The starting design was a nanobody (VHH) of 122 residues, directed at an SH3b domain-containing protein from Streptomyces. The target sequence may represent a single domain of that protein.

Target: MALRSAPNRGSQIIRFAHRGDAVSIFCKTGGETVQGNPLWYLLTDGTWAWGAARYIDTIGPAPRWC

Starting design: QVQLAESGGGLVQAGGSLRLSCAASGRTDSIIVMGWFRQAPGKERDFVAGIYWSSGFIYYADSVKGRFTITRDNYKNTLYLQMDSLKPEDTAVYYCKGMARTPDYRDSYQVWGQGTLVTVSS

Predicted complex (target, then binder):
């Protein structure tokens, strides 16, 4: 999946994450709706990129709001 | 645009404390997120702690929870990292990183400081 510079699919692609990659979530916010899900996660793994929550399965406690 | 300058690194004994500063300058009203990363010799750069600037929401890596405290001074546009109960494994170059809005508000860019060395001796 594309990880982006803003919580929408029109922003720059910073990097890609592959299925099965582990990512660390900083916080969540609303953004462009992707397949019925308006949530985006801000990630911490060497970048501050946004990923659409639709494509990210969380492990452990639910992410906090930004 | 936004520039970051770290200070406060040095040599400290295990169990000791140190406070890092990261001064932001330029278009500081565009800052979205600021935080700290660190890179130990031979390792990748790891997230330490960060703050979402507008809300004040703070997140810590598990390895530093309870020992490190992030704070800020909005007047000085400065981010601090108070490091207590330091361990030799905390030895690293500590980098301040920011994410800021582009002038048109449609996108963002990221900026790194130059780093400040923290050495924790046993």
């Amino acid at each position: 999946m594309a990880l982006r510079s803003a919580p929408n699919r029109g922003s720059q692609i910073i990097r890609f994450a592959h299925r099965g990659d582990a990512v660390s979530i900083f916080c969540k916010t609303g953004g462009e709706t992707v397949q019925g899900n308006p949530l985006w996660y801000l990630l911490t793994d060497g970048t501050w990129a946004w990923g659409a929550a639709r494509y990210i399965d969380t492990i452990g406690p639910a992410p906090r709001w930004c | 645009q936004v520039q970051l300058a770290e200070s406060g690194g040095g040599l400290v004994q295990a169990g000791g404390s140190l406070r890092l500063s990261c001064a932001a300058s330029g278009r500081t009203d565009s800052i979205i997120v600021m935080g700290w990363f660190r890179q130990a010799p031979g390792k990748e750069r790891d997230f330490v702690a960060g703050i979402y600037w507008s809300s004040g929401f703070i997140y810590y890596a598990d390895s530093v929870k309870g020992r490190f405290t992030i704070t800020r001074d909005n007047y000085k546009n400065t981010l601090y990292l108070q490091m207590d109960s330091l361990k030799p494994e905390d030895t690293a170059v500590y980098y301040c990183k920011g994410m800021a809005r582009t002038p048109d508000y449609r996108d963002s860019y990221q900026v790194w400081g130059q780093g400040t060395l923290v050495t924790v001796s046993s």

Every pose and binding outcome here came from structure prediction, and none was measured. Residues are numbered sequentially along each chain, not by an antibody scheme.

The nanobody sat with Val33 of CDR1, framework Phe37, and Lys97, Met99 and Gln110 of CDR3 gathered around the target's Trp48. Framework Phe47 lay against target Thr44. In CDR2, Tyr52 met the target's Leu42 and Cys66, Ser55 hydrogen-bonded to the Cys66 backbone, and Phe57 and Tyr59 rested on the target's Phe26. Asp107 and Ser108 of CDR3 made hydrogen bonds in the target loop region around Ser5 and Gln12.

## K97N and Q110Y

With K97N and Q110Y together in CDR3, predicted binding held steady against the starting design. The binder's Lys97 had leaned on target Trp48, and asparagine hydrogen-bonded to it instead. Tyr110 kept the glutamine's contact with Trp48 and its hydrogen bond to that residue's backbone, while also reaching target Ile14. The extra contact brought no net benefit, though the changes could have offset each other. Neither was kept.

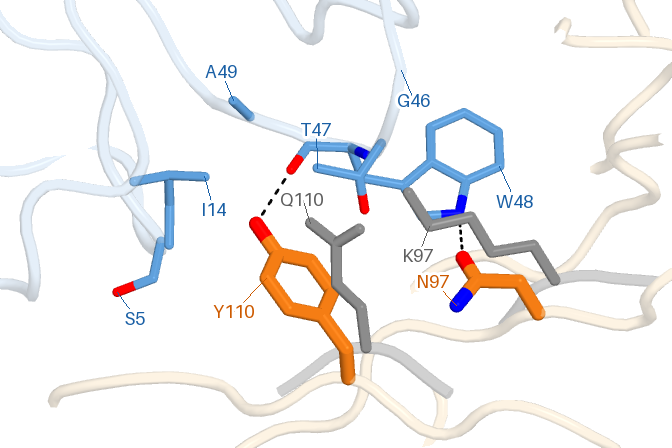
Q110Y and K97N near target Ile14, Gly46, Thr47 and Trp48, with old side chains in gray, new ones in orange and target residues in blue. The close-ups each come from a single predicted structure, whose polar contacts are dashed; some don't hold up in repeat predictions, and the text doesn't count them.

## V33S

V33S, in CDR1, sent predicted binding sharply downward. The binder's valine had sat against the target's Phe26 and Trp48, and with serine the complex could not be placed with confidence. A small hydroxyl side chain probably made a poor substitute for a branched hydrocarbon beside these aromatic rings. Val33 stayed.

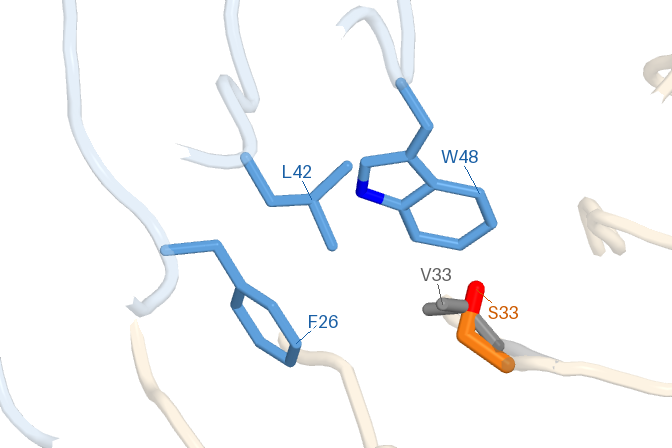
V33S laid onto the earlier design's pose, with target Phe26, Leu42 and Trp48.

## Y59G

Modelled binding under Y59G was greatly improved. This CDR2 tyrosine had rested on target Phe26, which glycine only grazed. Elsewhere on the binder, Val33 traded the target's Phe26 for Leu42, Phe37 gained Thr47, Tyr52 gained Trp50, and Lys97 stopped leaning on Trp48. Removing the ring may have let the nanobody settle more closely into neighbouring parts of the surface. This mutant became the current lead.

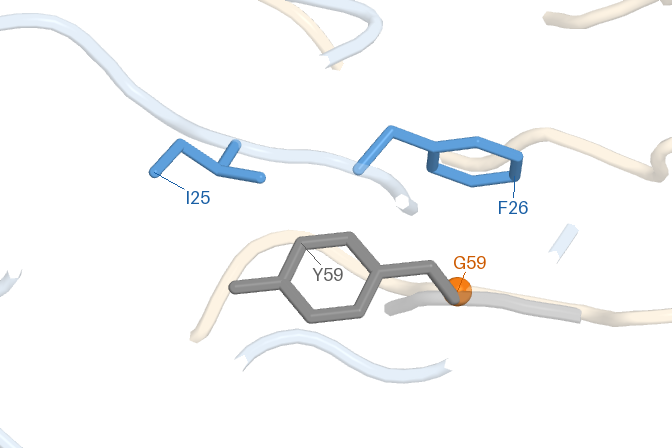
Y59G beside target Ile25 and Phe26.

## Q110I

Q110I left predicted binding level with the current lead. The binder's glutamine had hydrogen-bonded to target Thr47 and the Trp48 backbone. Isoleucine gave up those bonds, stayed against Trp48 and added contact with target Ile14. Nonpolar packing seemed to compensate for the lost polar interactions, and the lead kept Gln110.

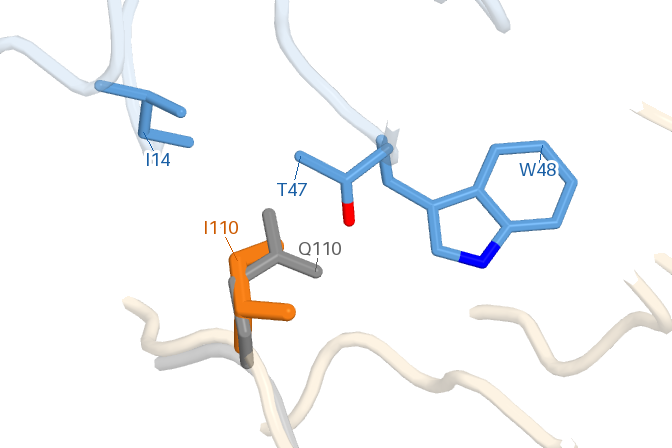
Q110I with target Ile14, Thr47 and Trp48.

## G50L

For G50L, in CDR2, the predicted direction was downward. Glycine had only brushed the target's Phe26 and Trp48, whereas leucine pressed against both and against Thr44. Although some other contacts formed, the binder's Val33 lost target Leu42, Phe37 lost Thr47, and Phe47 lost Phe26. Filling this space apparently displaced neighbours that had fitted well, so Gly50 was retained.

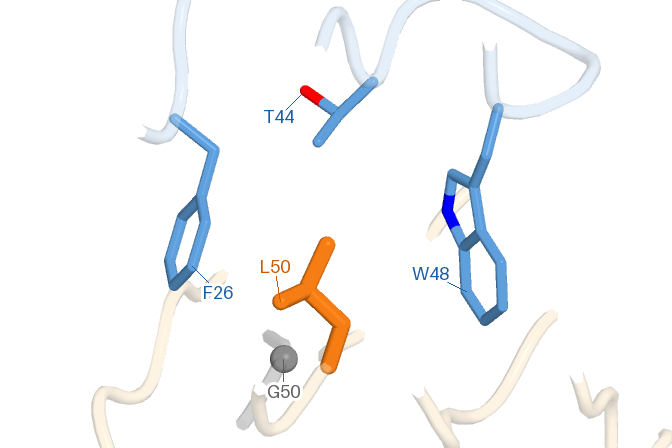
G50L among target Phe26, Thr44 and Trp48.

## V33I and I58L

Computed binding was impaired under V33I in CDR1 combined with I58L in CDR2. The binder's Ile33 still touched target Trp48 but met Phe26 in place of Leu42. Position 58 remained at the fringe of Phe26 with either side chain. The binder's Lys97 also exchanged a backbone hydrogen bond to Trp48 for packing against it. The larger residue at 33 may have disturbed a close fit, but the changes were not tested separately. Both were dropped.

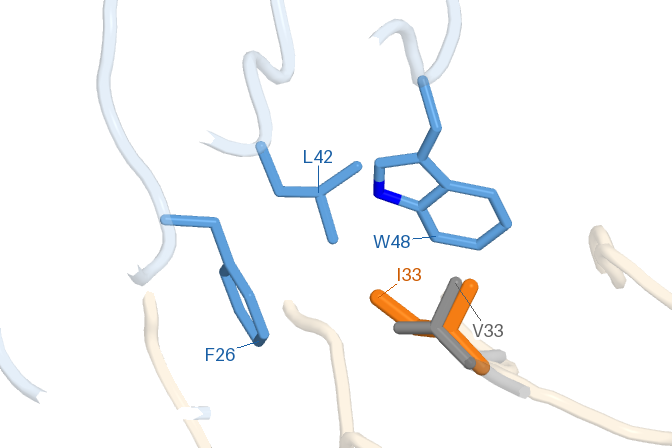
V33I with target Phe26, Leu42 and Trp48.

## Y52E

With Y52E, predicted binding deteriorated severely relative to the current lead. The CDR2 tyrosine had spanned the target's Leu42, Trp50 and Cys66, and the glutamate mutant yielded no reliable model of the complex. A flexible, charged side chain was probably ill suited to a largely nonpolar patch that had accommodated a broad ring. The change was discarded.

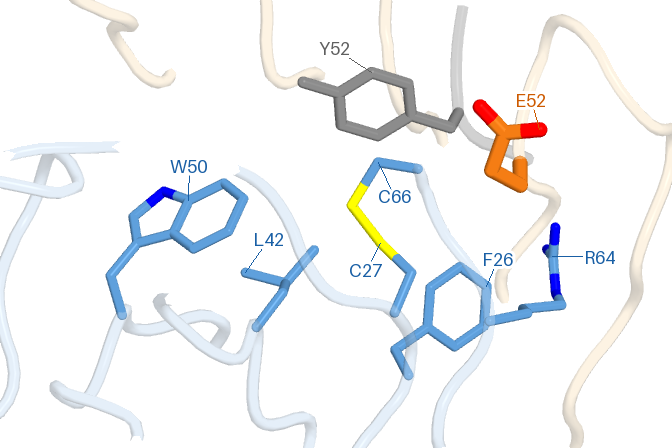
Y52E with target Phe26, Cys27, Leu42, Trp50, Arg64 and Cys66.

## D107H

D107H moved modelled binding downward. In CDR3, the aspartate had hydrogen-bonded to target Ser5 and the Gln12 backbone while touching Ser11. Histidine held no consistent contact with the target. A compact carboxylate can accept hydrogen bonds from hydroxyls and backbone amides, and the bulkier ring likely could not reproduce that geometry. Asp107 stayed.

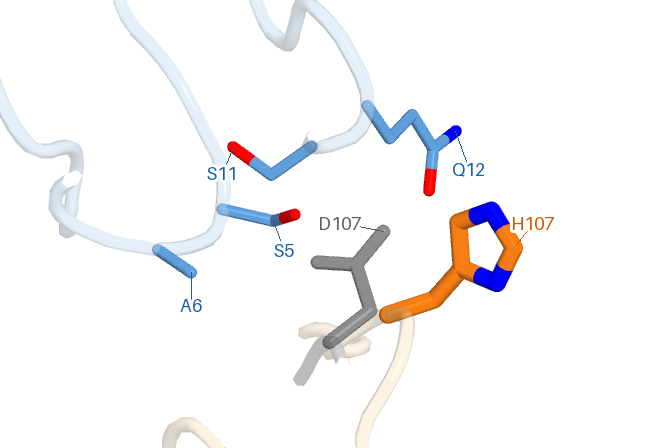
D107H beside target Ser5, Ala6, Ser11 and Gln12.

## K97T

Binding under K97T was predicted to improve. In the current lead, this CDR3 lysine had made hydrogen bonds along the target loop from Gly46 to Trp48. Threonine simply nestled against Trp48, while the binder's framework took up the loop: Arg45 hydrogen-bonded to the Gly46 backbone and Trp112 met Thr47. The shorter, uncharged side chain may have made room for these contacts. Asparagine, also short and uncharged, had shown no gain, but it had been paired with Q110Y on the starting design. K97T joined Y59G in the lead.

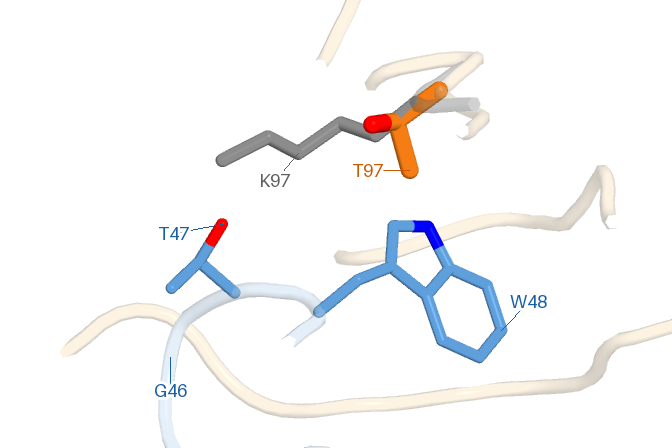
K97T beside target Gly46, Thr47 and Trp48.

## F57S

F57S left computed binding about where the current lead had it. The CDR2 phenylalanine had lain across the target's Phe26, Cys27 and Arg64. Serine gave up that packing and hydrogen-bonded to the backbone of target Trp65, while the binder's Thr97 gained a hydrogen bond to Trp48. The ring thus appeared replaceable despite its broad footprint. With no gain, Phe57 remained.

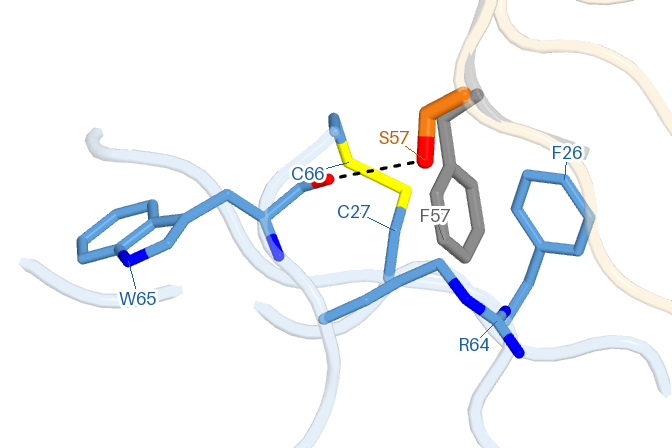
F57S with target Phe26, Cys27, Arg64, Trp65 and Cys66.

## G50D

For G50D, the prediction pointed steeply downward. Where the binder's glycine had made little contact, aspartate lay against target Phe26 and Trp48 and hydrogen-bonded to the latter. As with leucine, the binder's Val33 lost Leu42 and Phe47 lost Phe26, and this time Phe37 lost Thr44. Both substitutions suggested crowding, with the added cost here of placing a charge between aromatic rings. The lead kept its glycine.

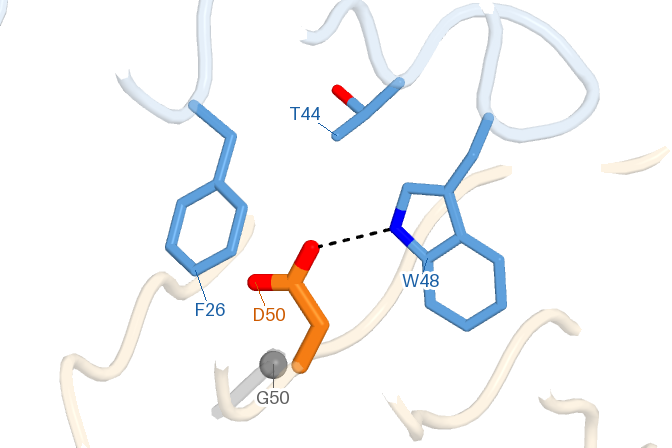
G50D among target Phe26, Thr44 and Trp48.

## Y52D

Predicted binding under Y52D was heavily impaired. The binder's tyrosine had by now covered target Cys27, Leu42, Trp50 and Cys66, and aspartate retained only Cys66. Together with the glutamate mutant, this suggested that an acidic side chain could not stand in for the ring, although lost size and added charge could not be told apart. Tyr52 stayed.

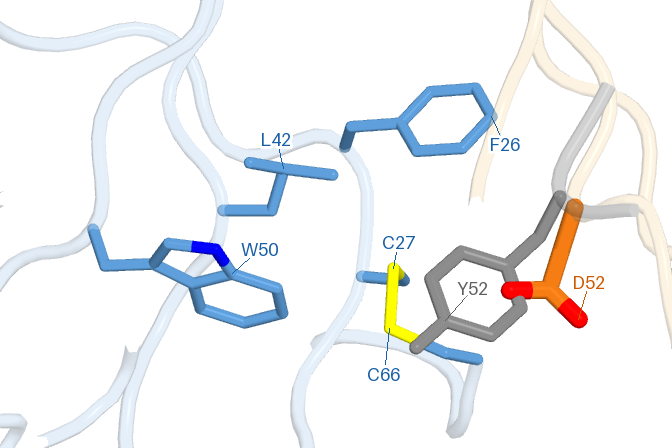
Y52D with target Phe26, Cys27, Leu42, Trp50 and Cys66.

## S108D

With S108D, modelled binding fell far below that of the current lead. The CDR3 serine had hydrogen-bonded to the backbone of target Ser5, whereas aspartate ended up in marginal contact with target Ser24. The binder's Tyr52 also lost Leu42 and Trp50, and Met99 lost Trp50, which pointed to a shifted pose. Serine can donate a hydrogen bond to a backbone carbonyl and a charged aspartate cannot, which may explain the disruption. The change was not kept.

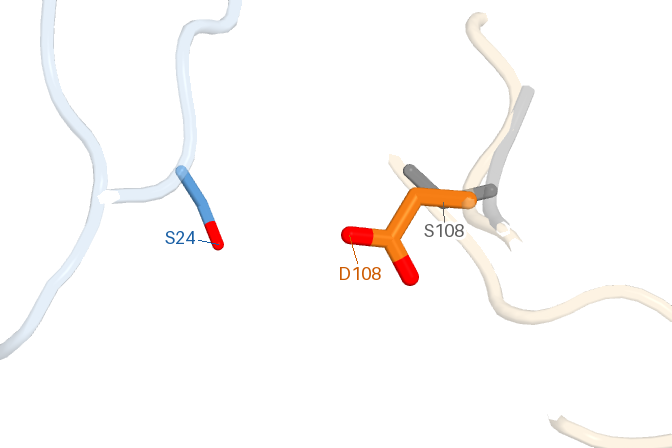
S108D near target Ser24, with the old binder laid onto the new pose.

## S108N and Q110I

S108N and Q110I together moved predicted binding upward. The binder's Asn108 preserved the hydrogen bond to the target's Ser5 backbone and added packing against that residue. Unlike aspartate, asparagine is neutral and can donate hydrogen bonds, as serine does. Ile110 again exchanged polar bonds for a nonpolar seat on target Ile14 and Trp48, and the binder's Thr97 gained a hydrogen bond to Trp48.

Q110I alone had been neutral, hinting at a contribution from Asn108. That test preceded K97T, however, so the gain could not be assigned to either change. Both entered the lead.

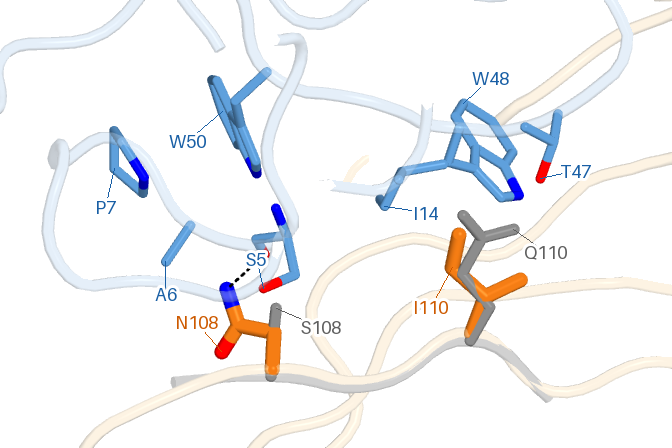
Q110I and S108N with target Ser5, Ala6, Pro7, Ile14, Thr47, Trp48 and Trp50.

## F57Q

Computed binding was preserved under F57Q. Glutamine kept the phenylalanine's contact with target Arg64, lost Phe26 and Cys27, and hydrogen-bonded to the Trp65 backbone, as serine had. The backbone of the binder's Ile58 also bonded to Arg64. Polar contacts again seemed an even trade for aromatic packing here, and the lead kept Phe57.

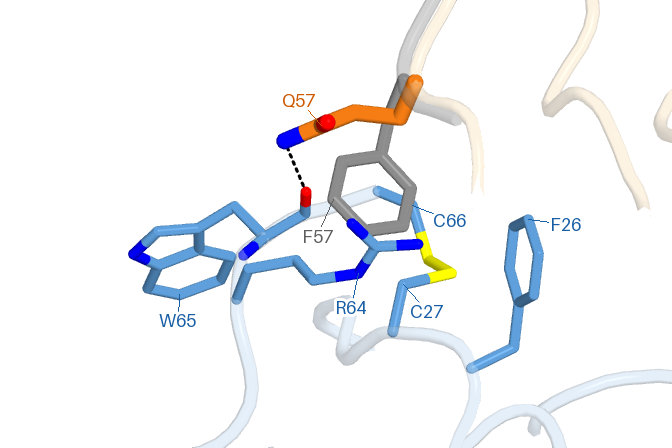
F57Q with target Phe26, Cys27, Arg64, Trp65 and Cys66.

## G35R and S55K

With G35R in CDR1 and S55K in CDR2, predicted binding deteriorated drastically versus the current lead. The binder's Gly35 had just skimmed target Trp48, and Ser55 had by then been only lightly in touch with Cys66. The mutant produced no dependable pose. Arginine may have been too large for the space by Trp48, but without separate mutants or a pose to inspect, the cause remained open. Neither change was kept.

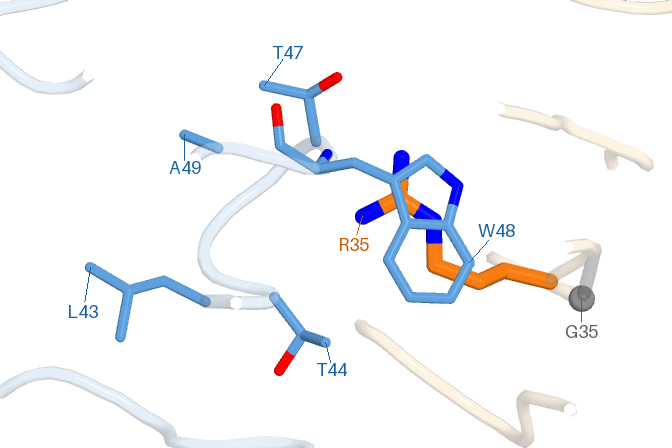
G35R laid onto the earlier design's pose, with target Leu43, Thr44, Thr47, Trp48 and Ala49.

## The final design and the target's preferences

The best design carried Y59G, K97T, S108N and Q110I. It was predicted to bind far better than the starting design, with a confidently modelled interface.

Final design: QVQLAESGGGLVQAGGSLRLSCAASGRTDSIIVMGWFRQAPGKERDFVAGIYWSSGFIGYADSVKGRFTITRDNYKNTLYLQMDSLKPEDTAVYYCTGMARTPDYRDNYIVWGQGTLVTVSS

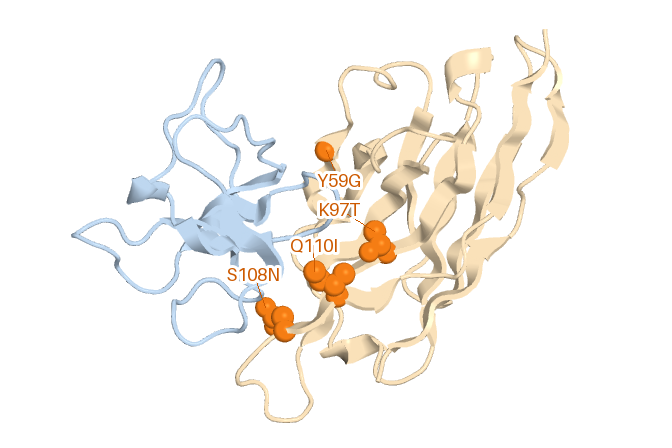
The whole final complex, with the target in pale blue, the binder in pale orange and the side chains that differ from the start as orange spheres.

The predictions favored a close, mostly nonpolar fit around the target's Trp48, supplied by the binder's Val33, Phe37, Phe47, Thr97, Met99 and Ile110. Position 33 did best with valine, and position 97 preferred the short threonine to lysine. Framework Arg45 and Trp112 held the adjoining target loop at Gly46 and Thr47, while the ring of Tyr52 covered the target's Cys27, Leu42, Trp50 and Cys66.

Near the target's Ser5, the models favored precise hydrogen bonding, with aspartate at binder position 107 and a neutral donor, serine or asparagine, at 108. Beside the target's Phe26 they favored open space, with glycine at binder positions 50 and 59. Positions 57 and 110 were more forgiving, each accepting polar or nonpolar side chains.

The changes to avoid, by these predictions, were acidic residues at binder positions 50, 52 and 108, added bulk at 50, serine at 33 and histidine at 107. The pairings of V33I with I58L and G35R with S55K were also disfavored.